# Replacements in a minibinder against immunity protein Imm1

Target, Imm1 from Allokutzneria: MVVELNAYYDFEHGKEPARVTSEEQLAAILEEVRRTRKAALVELLPADNPAAATLDVGFCEDRGVVWYSGPDHESCYSHNPDANATGEAKPVLYYYMTSDTEYPASAEIPAADVITAAREYMRTGGRRPTAIAWYEAD

Starting binder, 92 residues: NEAELLRRLLDRFAEAAEAIAEIHRRNRGSKRRLTSEELDGIVFGGESGEELLKEVLANPTVRSILDRFRRLASSPTFTLEEAEEFLARYRQ

Predicted starting complex, target first:
């Protein structure tokens, strides 16, 4: 079931969010943010029930991150399946407007996969996307 | 019920937001993040705060919103304007 989303990535969006009514519009908004911002996050909530789920998507050039929290899964980060490097990689920072948010370095995946995940989130009405891998530690 | 629990949590966020932002303003040079324990102490301090936290942690939907607020408010660059933006999304 495709639902409409509210997208939050500017201060005025708290009261007047960017309403998203199609996957094509979603992809266009995300690509515009990716093209015009540095390491920026967009928060996506179901428009008719904002508390039901949250998907955060972030973009830095050709890479990005995803965070999901909802009734089916709590507080999950995207996971790069090739992230088996040893050592302690520092968290990477993505910005919700001016607020820096830490993501594990292993959360960075191709930006195209972030967009694919966001489209699936919309298409399923707010369920955790299955098109990407997730960190299993909850 | 869940809607009332969320409303009570959001009211606590609103009451705490100025204090949290002021702490970050005072700590601006240090870039120190606030921990969940520090944030919970501010948000759930005072009468009935401990009971509210228990109720929130027991409700997955509302707990997710607490987790998101913790991530936002922990940032050394967190501002009152960002808190107001966050709160407004759930009060529509």
């Amino acid at each position: 079931m495709v639902v409409e989303l509210n997208a939050y990535y500017d201060f005025e969006h708290g009261k007047e969010p960017a309403r998203v009514t199609s996957e094509e519009q979603l992809a266009a908004i995300l690509e515009e943010v990716r093209r015009t911002r540095k390491a920026a996050l967009v928060e996506l909530l179901p428009a008719d029930n904002p508390a039901a789920a949250t998907l955060d998507v972030g973009f830095c050039e050709d890479r990005g991150v995803v965070w999901y929290s909802g009734p089916d899964h709590e507080s999950c980060y995207s996971h790069n399946p090739d992230a088996n490097a040893t050592g302690e990689a520092k968290p990477v920072l993505y910005y919700y407007m001016t607020s820096d948010t830490e993501y594990p370095a292993s959360a960075e995946i191709p930006a195209a996969d972030v967009i694919t995940a966001a489209r699936e989130y919309m298409r399923t009405g707010g369920r955790r996307p299955t098109a990407i891998a997730w960190y299993e530690a909850d | 019920n869940e809607a009332e629990l969320l409303r009570r949590l959001l009211d606590r966020f609103a009451e705490a937001a100025e204090a949290i932002a002021e702490i970050h303003r005072r700590n601006r040079g240090s870039k120190r993040r606030l921990t969940s324990e520090e944030l919970d102490g501010i948000v759930f301090g005072g009468e009935s705060g401990e009971e509210l936290l228990k109720e929130v942690l027991a409700n997955p939907t509302v707990r997710s919103i607490l987790d998101r607020f913790r991530r936002l408010a922990s940032s050394p660059t967190f501002t009152l304007e960002e808190a107001e933006e966050f709160l407004a999304r759930y009060r529509q």

The site lies largely on target strands, mixing acidic residues (Glu43, Asp56, Asp100, Glu102) with aromatic ones (Tyr8, Trp67, Tyr96), beside a helix bearing Phe11. The binder meets it with loops and helices 4 and 5. Every structure and outcome here is computed, not measured.

## Step 1: proline 76 to asparagine

Problem: Explain what this loop replacement does to binding.

Solution: It impairs predicted binding. Both residues only graze target Asp100, but binder Ser75 and Glu82 lose some packing. Proline's rigidity may help position them.

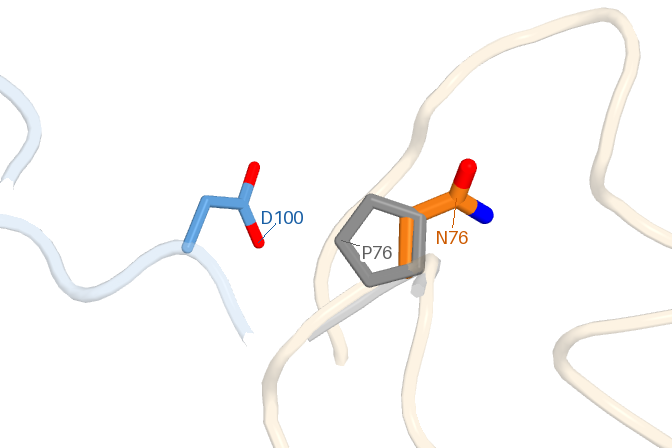
Proline 76 (gray) to asparagine (orange), with target Asp100 (blue). Each close-up shows one of several predicted models, with close polar atoms joined by dashes; a bond that most other predictions lack is treated as absent in the text.

## Step 2: arginine 33 to tyrosine

Problem: Characterise this loop replacement's effect on binding.

Solution: Very unfavourable: modelled binding suffers greatly. Arg33 forms salt bridges with target Asp100 and Glu102, whereas the variant cannot be placed reliably. These acids probably need a positive partner.

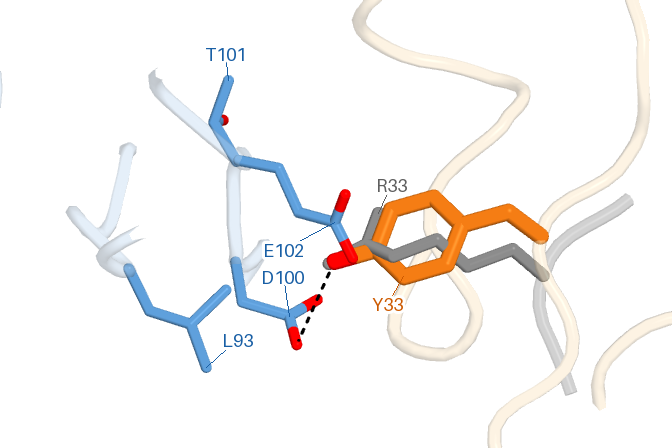
Arginine 33 to tyrosine, with target Asp100 and Glu102.

## Step 3: tyrosine 90 to arginine

Problem: Does this helix 5 variant enhance binding?

Solution: No, it sharply reduces predicted binding. Tyr90 rests against target Leu45, Pro50 and Ala51; with arginine, the binding mode is uncertain. This nonpolar patch presumably suits a ring better than a charge.

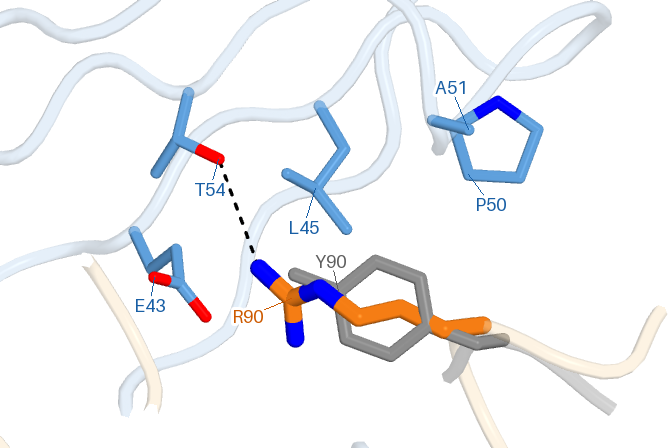
Tyrosine 90 to arginine, with target Leu45, Pro50 and Ala51.

## Step 4: arginine 71 to glycine

Problem: Explain what this helix 4 replacement does to binding.

Solution: It severely impairs computed binding. Arg71 pairs with target Asp56, lies against Trp67 and Thr101, and hydrogen-bonds to Tyr103. Glycine yields no dependable complex, perhaps because it removes packing and loosens the helix.

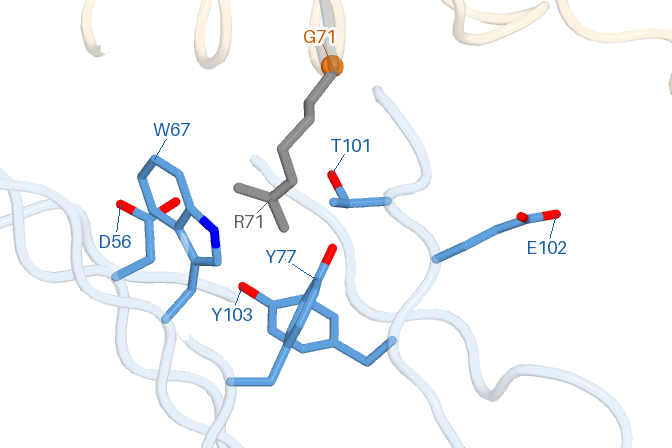
Arginine 71 to glycine, overlaid on the earlier pose, with target Asp56 and Trp67.

## Step 5: serine 75 to threonine

Problem: Characterise this loop replacement's effect.

Solution: Unfavourable: predicted binding suffers. Ser75 nestles against target Ser99 and Asp100, hydrogen-bonding to the latter's backbone and side chain. Threonine retains a hydroxyl but leaves the docking uncertain; its extra methyl may crowd the loop.

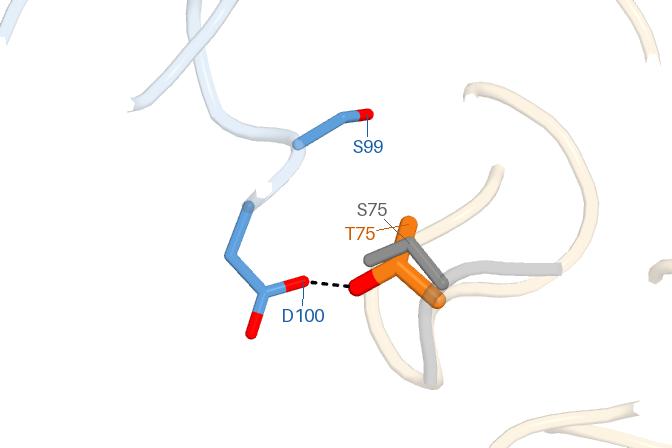
Serine 75 to threonine, with target Ser99 and Asp100.

## Step 6: arginine 63 to lysine, threonine 79 to isoleucine

Problem: Does this variant enhance binding?

Solution: Yes, it enhances predicted binding and becomes the running best. In helix 4, Lys63 forms a salt bridge with target Glu74, which arginine only brushes. In the loop, Ile79 trades threonine's faint contact with target Thr98 for hydrophobic packing against Phe11. Either replacement, or both, could be responsible.

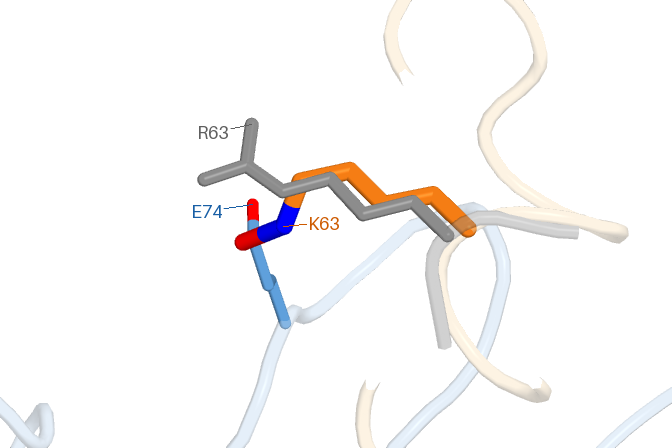
Arginine 63 to lysine, with target Glu74.

## Step 7: arginine 71 to histidine

Problem: Explain how this replacement affects binding.

Solution: It impairs modelled binding. His71 touches target Trp67 and Thr101 but loses arginine's bonds to Asp56 and Tyr103. A short, polar ring may pack too poorly to compensate.

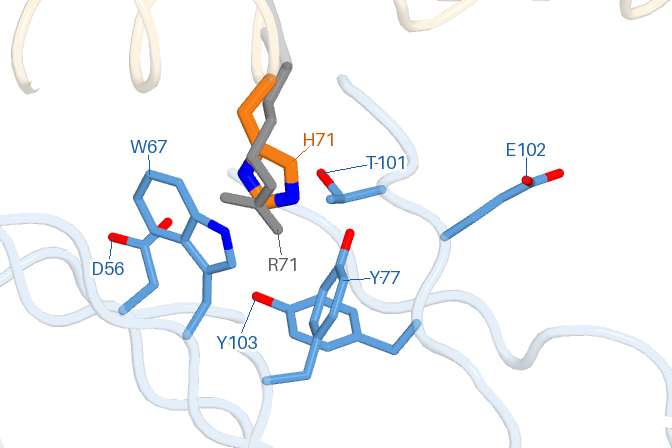
Arginine 71 to histidine, with target Asp56, Trp67 and Thr101.

## Step 8: arginine 89 to alanine

Problem: Characterise this helix 5 replacement's effect.

Solution: Very unfavourable: predicted binding falls steeply. Arg89 lies against target Tyr8 and Leu45, pairs with Glu43 and hydrogen-bonds to Tyr96. Alanine, probably too small for these roles, gives no reliable placement.

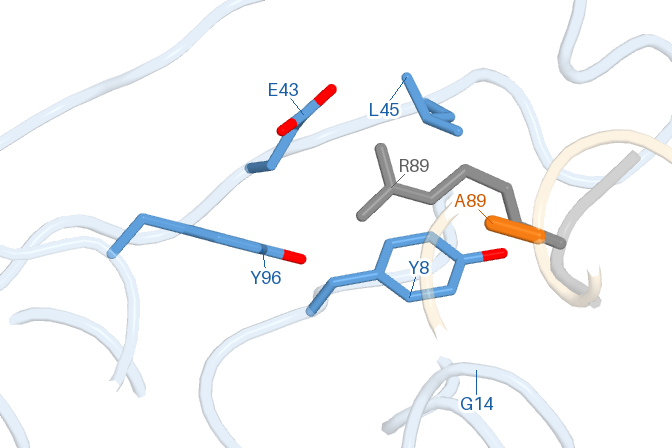
Arginine 89 to alanine, overlaid on the earlier pose, with target Glu43 and Tyr96.

## Step 9: arginine 89 to methionine

Problem: Does this variant enhance binding?

Solution: No, it greatly reduces computed binding. Met89 packs against target Tyr8, Leu45 and Tyr96, but the Glu43 salt bridge and Tyr96 hydrogen bond disappear. Packing alone seems insufficient here.

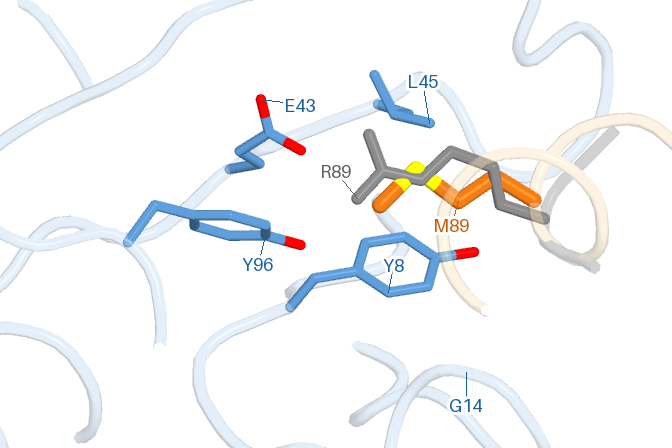
Arginine 89 to methionine, with target Tyr8, Glu43 and Leu45.

## Step 10: glutamate 85 to phenylalanine

Problem: Explain what this helix 5 replacement does to binding.

Solution: It severely impairs predicted binding. Phe85 keeps glutamate's packing against target Phe11, Gly14, Tyr96 and Met97 and adds Tyr8 and His13, but loses the hydrogen bond to Tyr96. That bond may matter more than added surface.

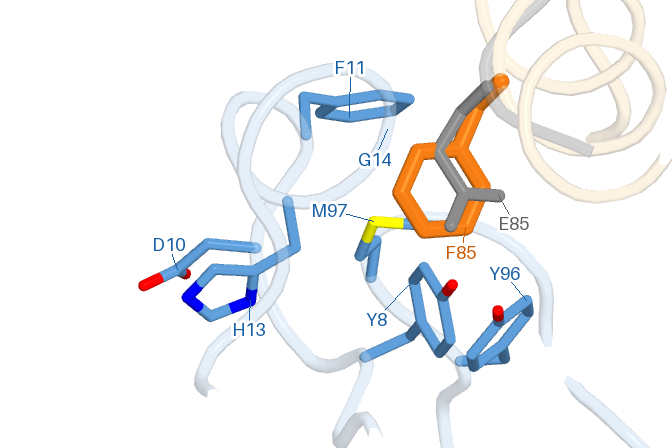
Glutamate 85 to phenylalanine, with target Phe11, His13 and Tyr96.

## Step 11: threonine 77 to asparagine

Problem: Characterise this loop replacement's effect.

Solution: Favourable: modelled binding improves, and Asn77 joins the running best. Threonine hydrogen-bonds to the backbone of target Thr98 and Asp100. Asparagine bonds to Thr98 through its own backbone and engages Asp100's side chain, which its longer amide may reach better. Binder Ser64 also regains a hydrogen bond to target Ser69, lost in step 6.

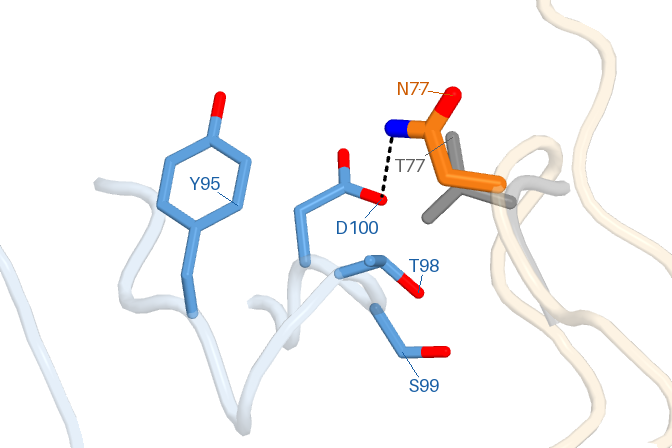
Threonine 77 to asparagine, with target Thr98 and Asp100.

## Step 12: arginine 33 to methionine, arginine 89 to isoleucine

Problem: Does this variant enhance binding?

Solution: No, it sharply reduces predicted binding. Met33 still touches target Asp100 and Glu102, and Ile89 still touches target Tyr8 and Leu45, but both forfeit their salt bridges and hydrogen bonds. Lost charge is a likely cause, though neither replacement is isolated.

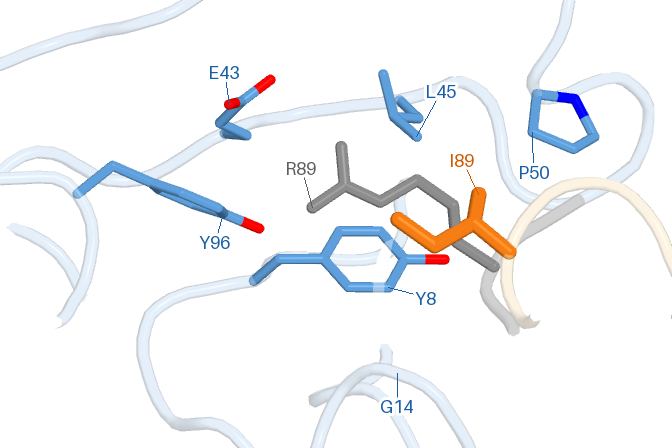
Arginine 89 to isoleucine, with target Tyr8, Glu43 and Leu45.

## Step 13: proline 76 to glycine

Problem: Explain how this replacement affects binding.

Solution: It greatly impairs computed binding. Contact with target Asp100 stays marginal, while binder Ser64, Glu82 and Ala88 lose contacts. As with asparagine, a more flexible loop may be the cause.

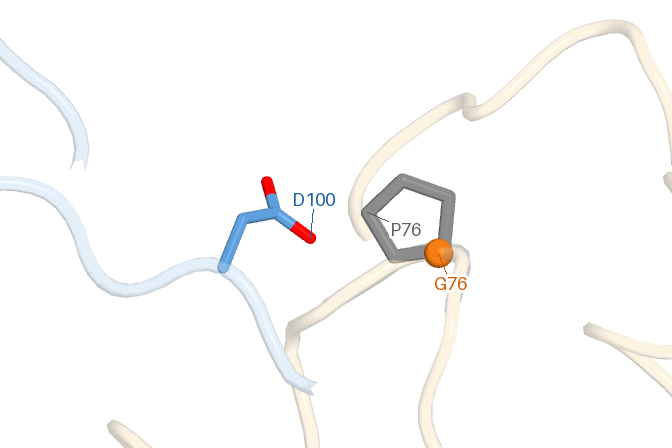
Proline 76 to glycine, with target Asp100.

## Step 14: arginine 33 to aspartate, glutamine 92 to tyrosine

Problem: Characterise their combined effect.

Solution: Very unfavourable: predicted binding suffers greatly. Asp33 loses arginine's salt bridges and brings negative charge near target Glu102. At the binder's end, Tyr92 loses glutamine's hydrogen bonds to the backbone of target Gly14 and Lys15. Repulsion is plausible, but both replacements may contribute.

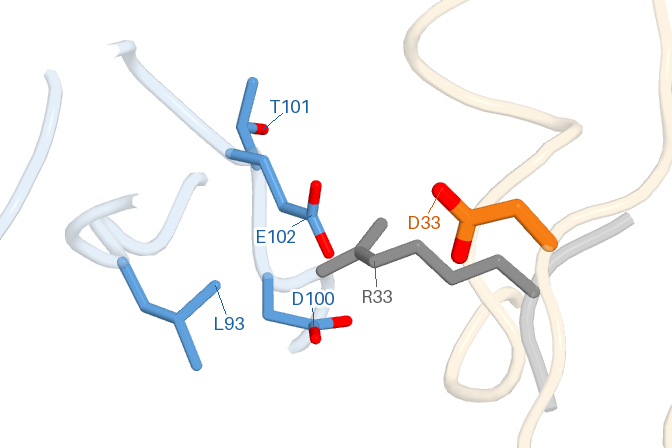
Arginine 33 to aspartate, with target Asp100 and Glu102.

## Step 15: serine 75 to asparagine, glutamate 85 to phenylalanine

Problem: Does this variant enhance binding?

Solution: No, it greatly reduces modelled binding. Asn75 bonds to target Ser99 and Asp100's backbone but loses serine's bond to the Asp100 side chain. Phe85 again lacks the hydrogen bond to target Tyr96, and step 10 suggests it could explain the decline alone.

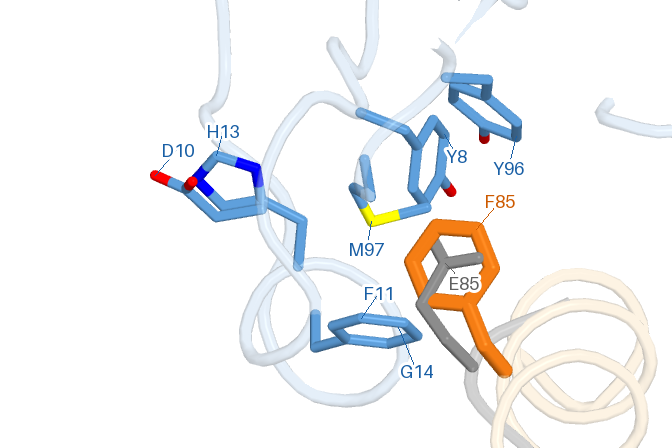
Glutamate 85 to phenylalanine, with target Tyr8, Phe11 and Tyr96.

## Step 16: glutamine 92 to arginine

Problem: Explain what this replacement does to binding.

Solution: It leaves predicted binding about unchanged and is not kept. Arg92 merely skims target Lys15 and Pro17, so glutamine's bonds to the target backbone at Gly14 and Lys15 appear dispensable.

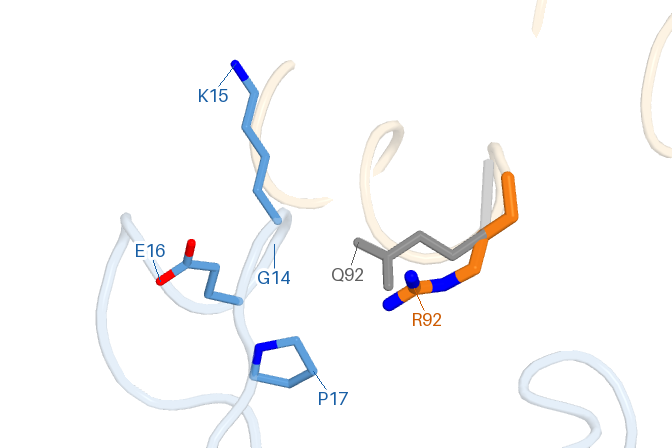
Glutamine 92 to arginine, with target Gly14, Lys15 and Pro17.

## Step 17: arginine 71 to methionine

Problem: Characterise this replacement's effect.

Solution: Favourable: computed binding improves, and Met71 enters the running best. It gives up arginine's bonds to target Asp56 and Tyr103 but stays against Trp67 and Thr101. Binder Arg68 and Leu72 gain packing against target Asp56 and Tyr96, respectively. Histidine has the same direct partners yet fares worse, so methionine's flexible, nonpolar chain probably fits them better.

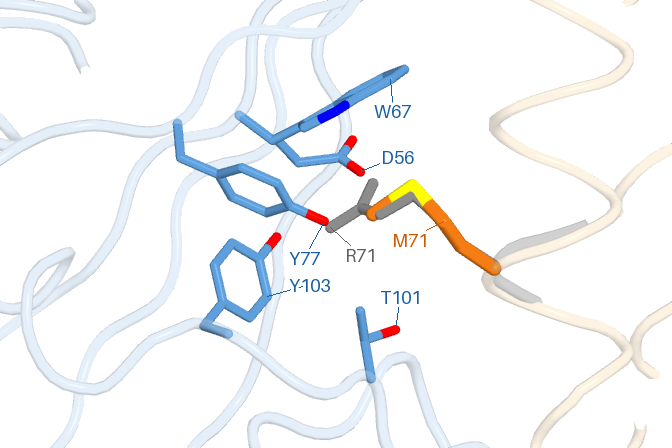
Arginine 71 to methionine, with target Asp56, Trp67 and Thr101.

## Step 18: phenylalanine 78 to arginine

Problem: Does this loop variant enhance binding?

Solution: No, it sharply reduces predicted binding, leaving no trustworthy arrangement. Phe78 scarcely meets target Ser99, so its interface contacts do not explain this. The ring may support the binder's own fold.

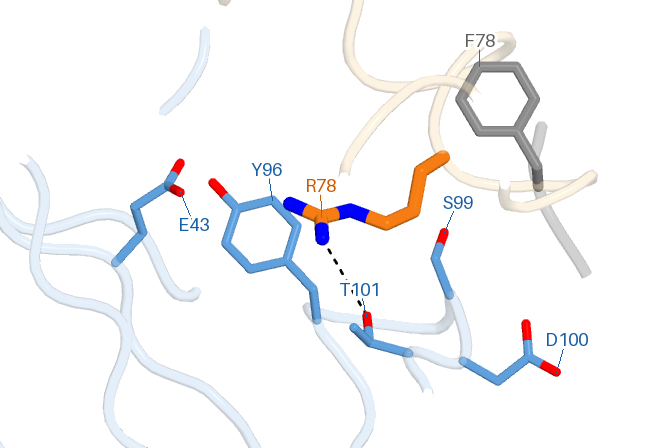
Phenylalanine 78 to arginine, with target Tyr96 and Ser99.

## Step 19: arginine 68 to glycine, glutamate 82 to leucine

Problem: Explain what these replacements in helices 4 and 5 do to binding.

Solution: They severely impair modelled binding, and the binder docks differently. Gly68 loses arginine's salt bridges with target Glu43 and Asp56 and its packing against Trp67. Leu82 touches target Phe11, Tyr96 and Met97 but lacks glutamate's hydrogen bonds to Thr98 and Ser99. Either loss could dislodge the binder.

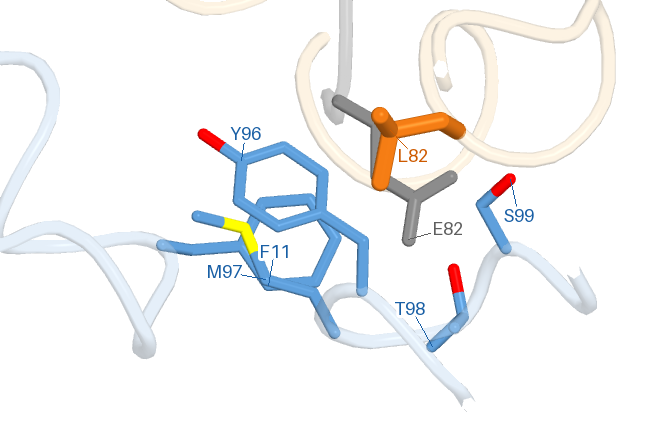
Glutamate 82 to leucine, with target Phe11, Thr98 and Ser99.

## The resulting design

The overall best carries Lys63, Met71, Asn77 and Ile79. It is predicted to bind far better than the start, with a confidently modelled interface.

Final sequence: NEAELLRRLLDRFAEAAEAIAEIHRRNRGSKRRLTSEELDGIVFGGESGEELLKEVLANPTVKSILDRFRMLASSPNFILEEAEEFLARYRQ

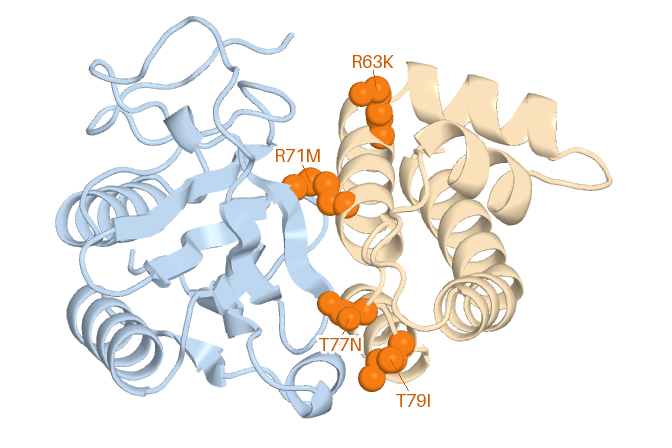
The final complex, with the target pale blue, the binder pale orange and changed side chains as orange spheres.

## What this target wants

The predictions favour binder arginines facing the target's acids: Arg33 at Asp100 and Glu102, Arg89 at Glu43, and probably Arg68 at Glu43 and Asp56. Along target residues 96 to 100, they favour hydrogen bonds from binder Ser75, Asn77, Glu85 and probably Glu82.

Nonpolar packing is preferred where binder Met71 meets target Trp67 and binder Tyr90 meets target Leu45, Pro50 and Ala51. Binder Lys63 and Ile79 are supported only as a pair, and of their new contacts only isoleucine's with target Phe11 persists in the final interface.

Within the binder, the predictions argue against removing positive charge at 33 or 89, or placing glycine or histidine at 71, threonine at 75, phenylalanine at 85 or arginine at 90. They also favour keeping Pro76 and Phe78, which hardly contact the target but may hold their loop in shape.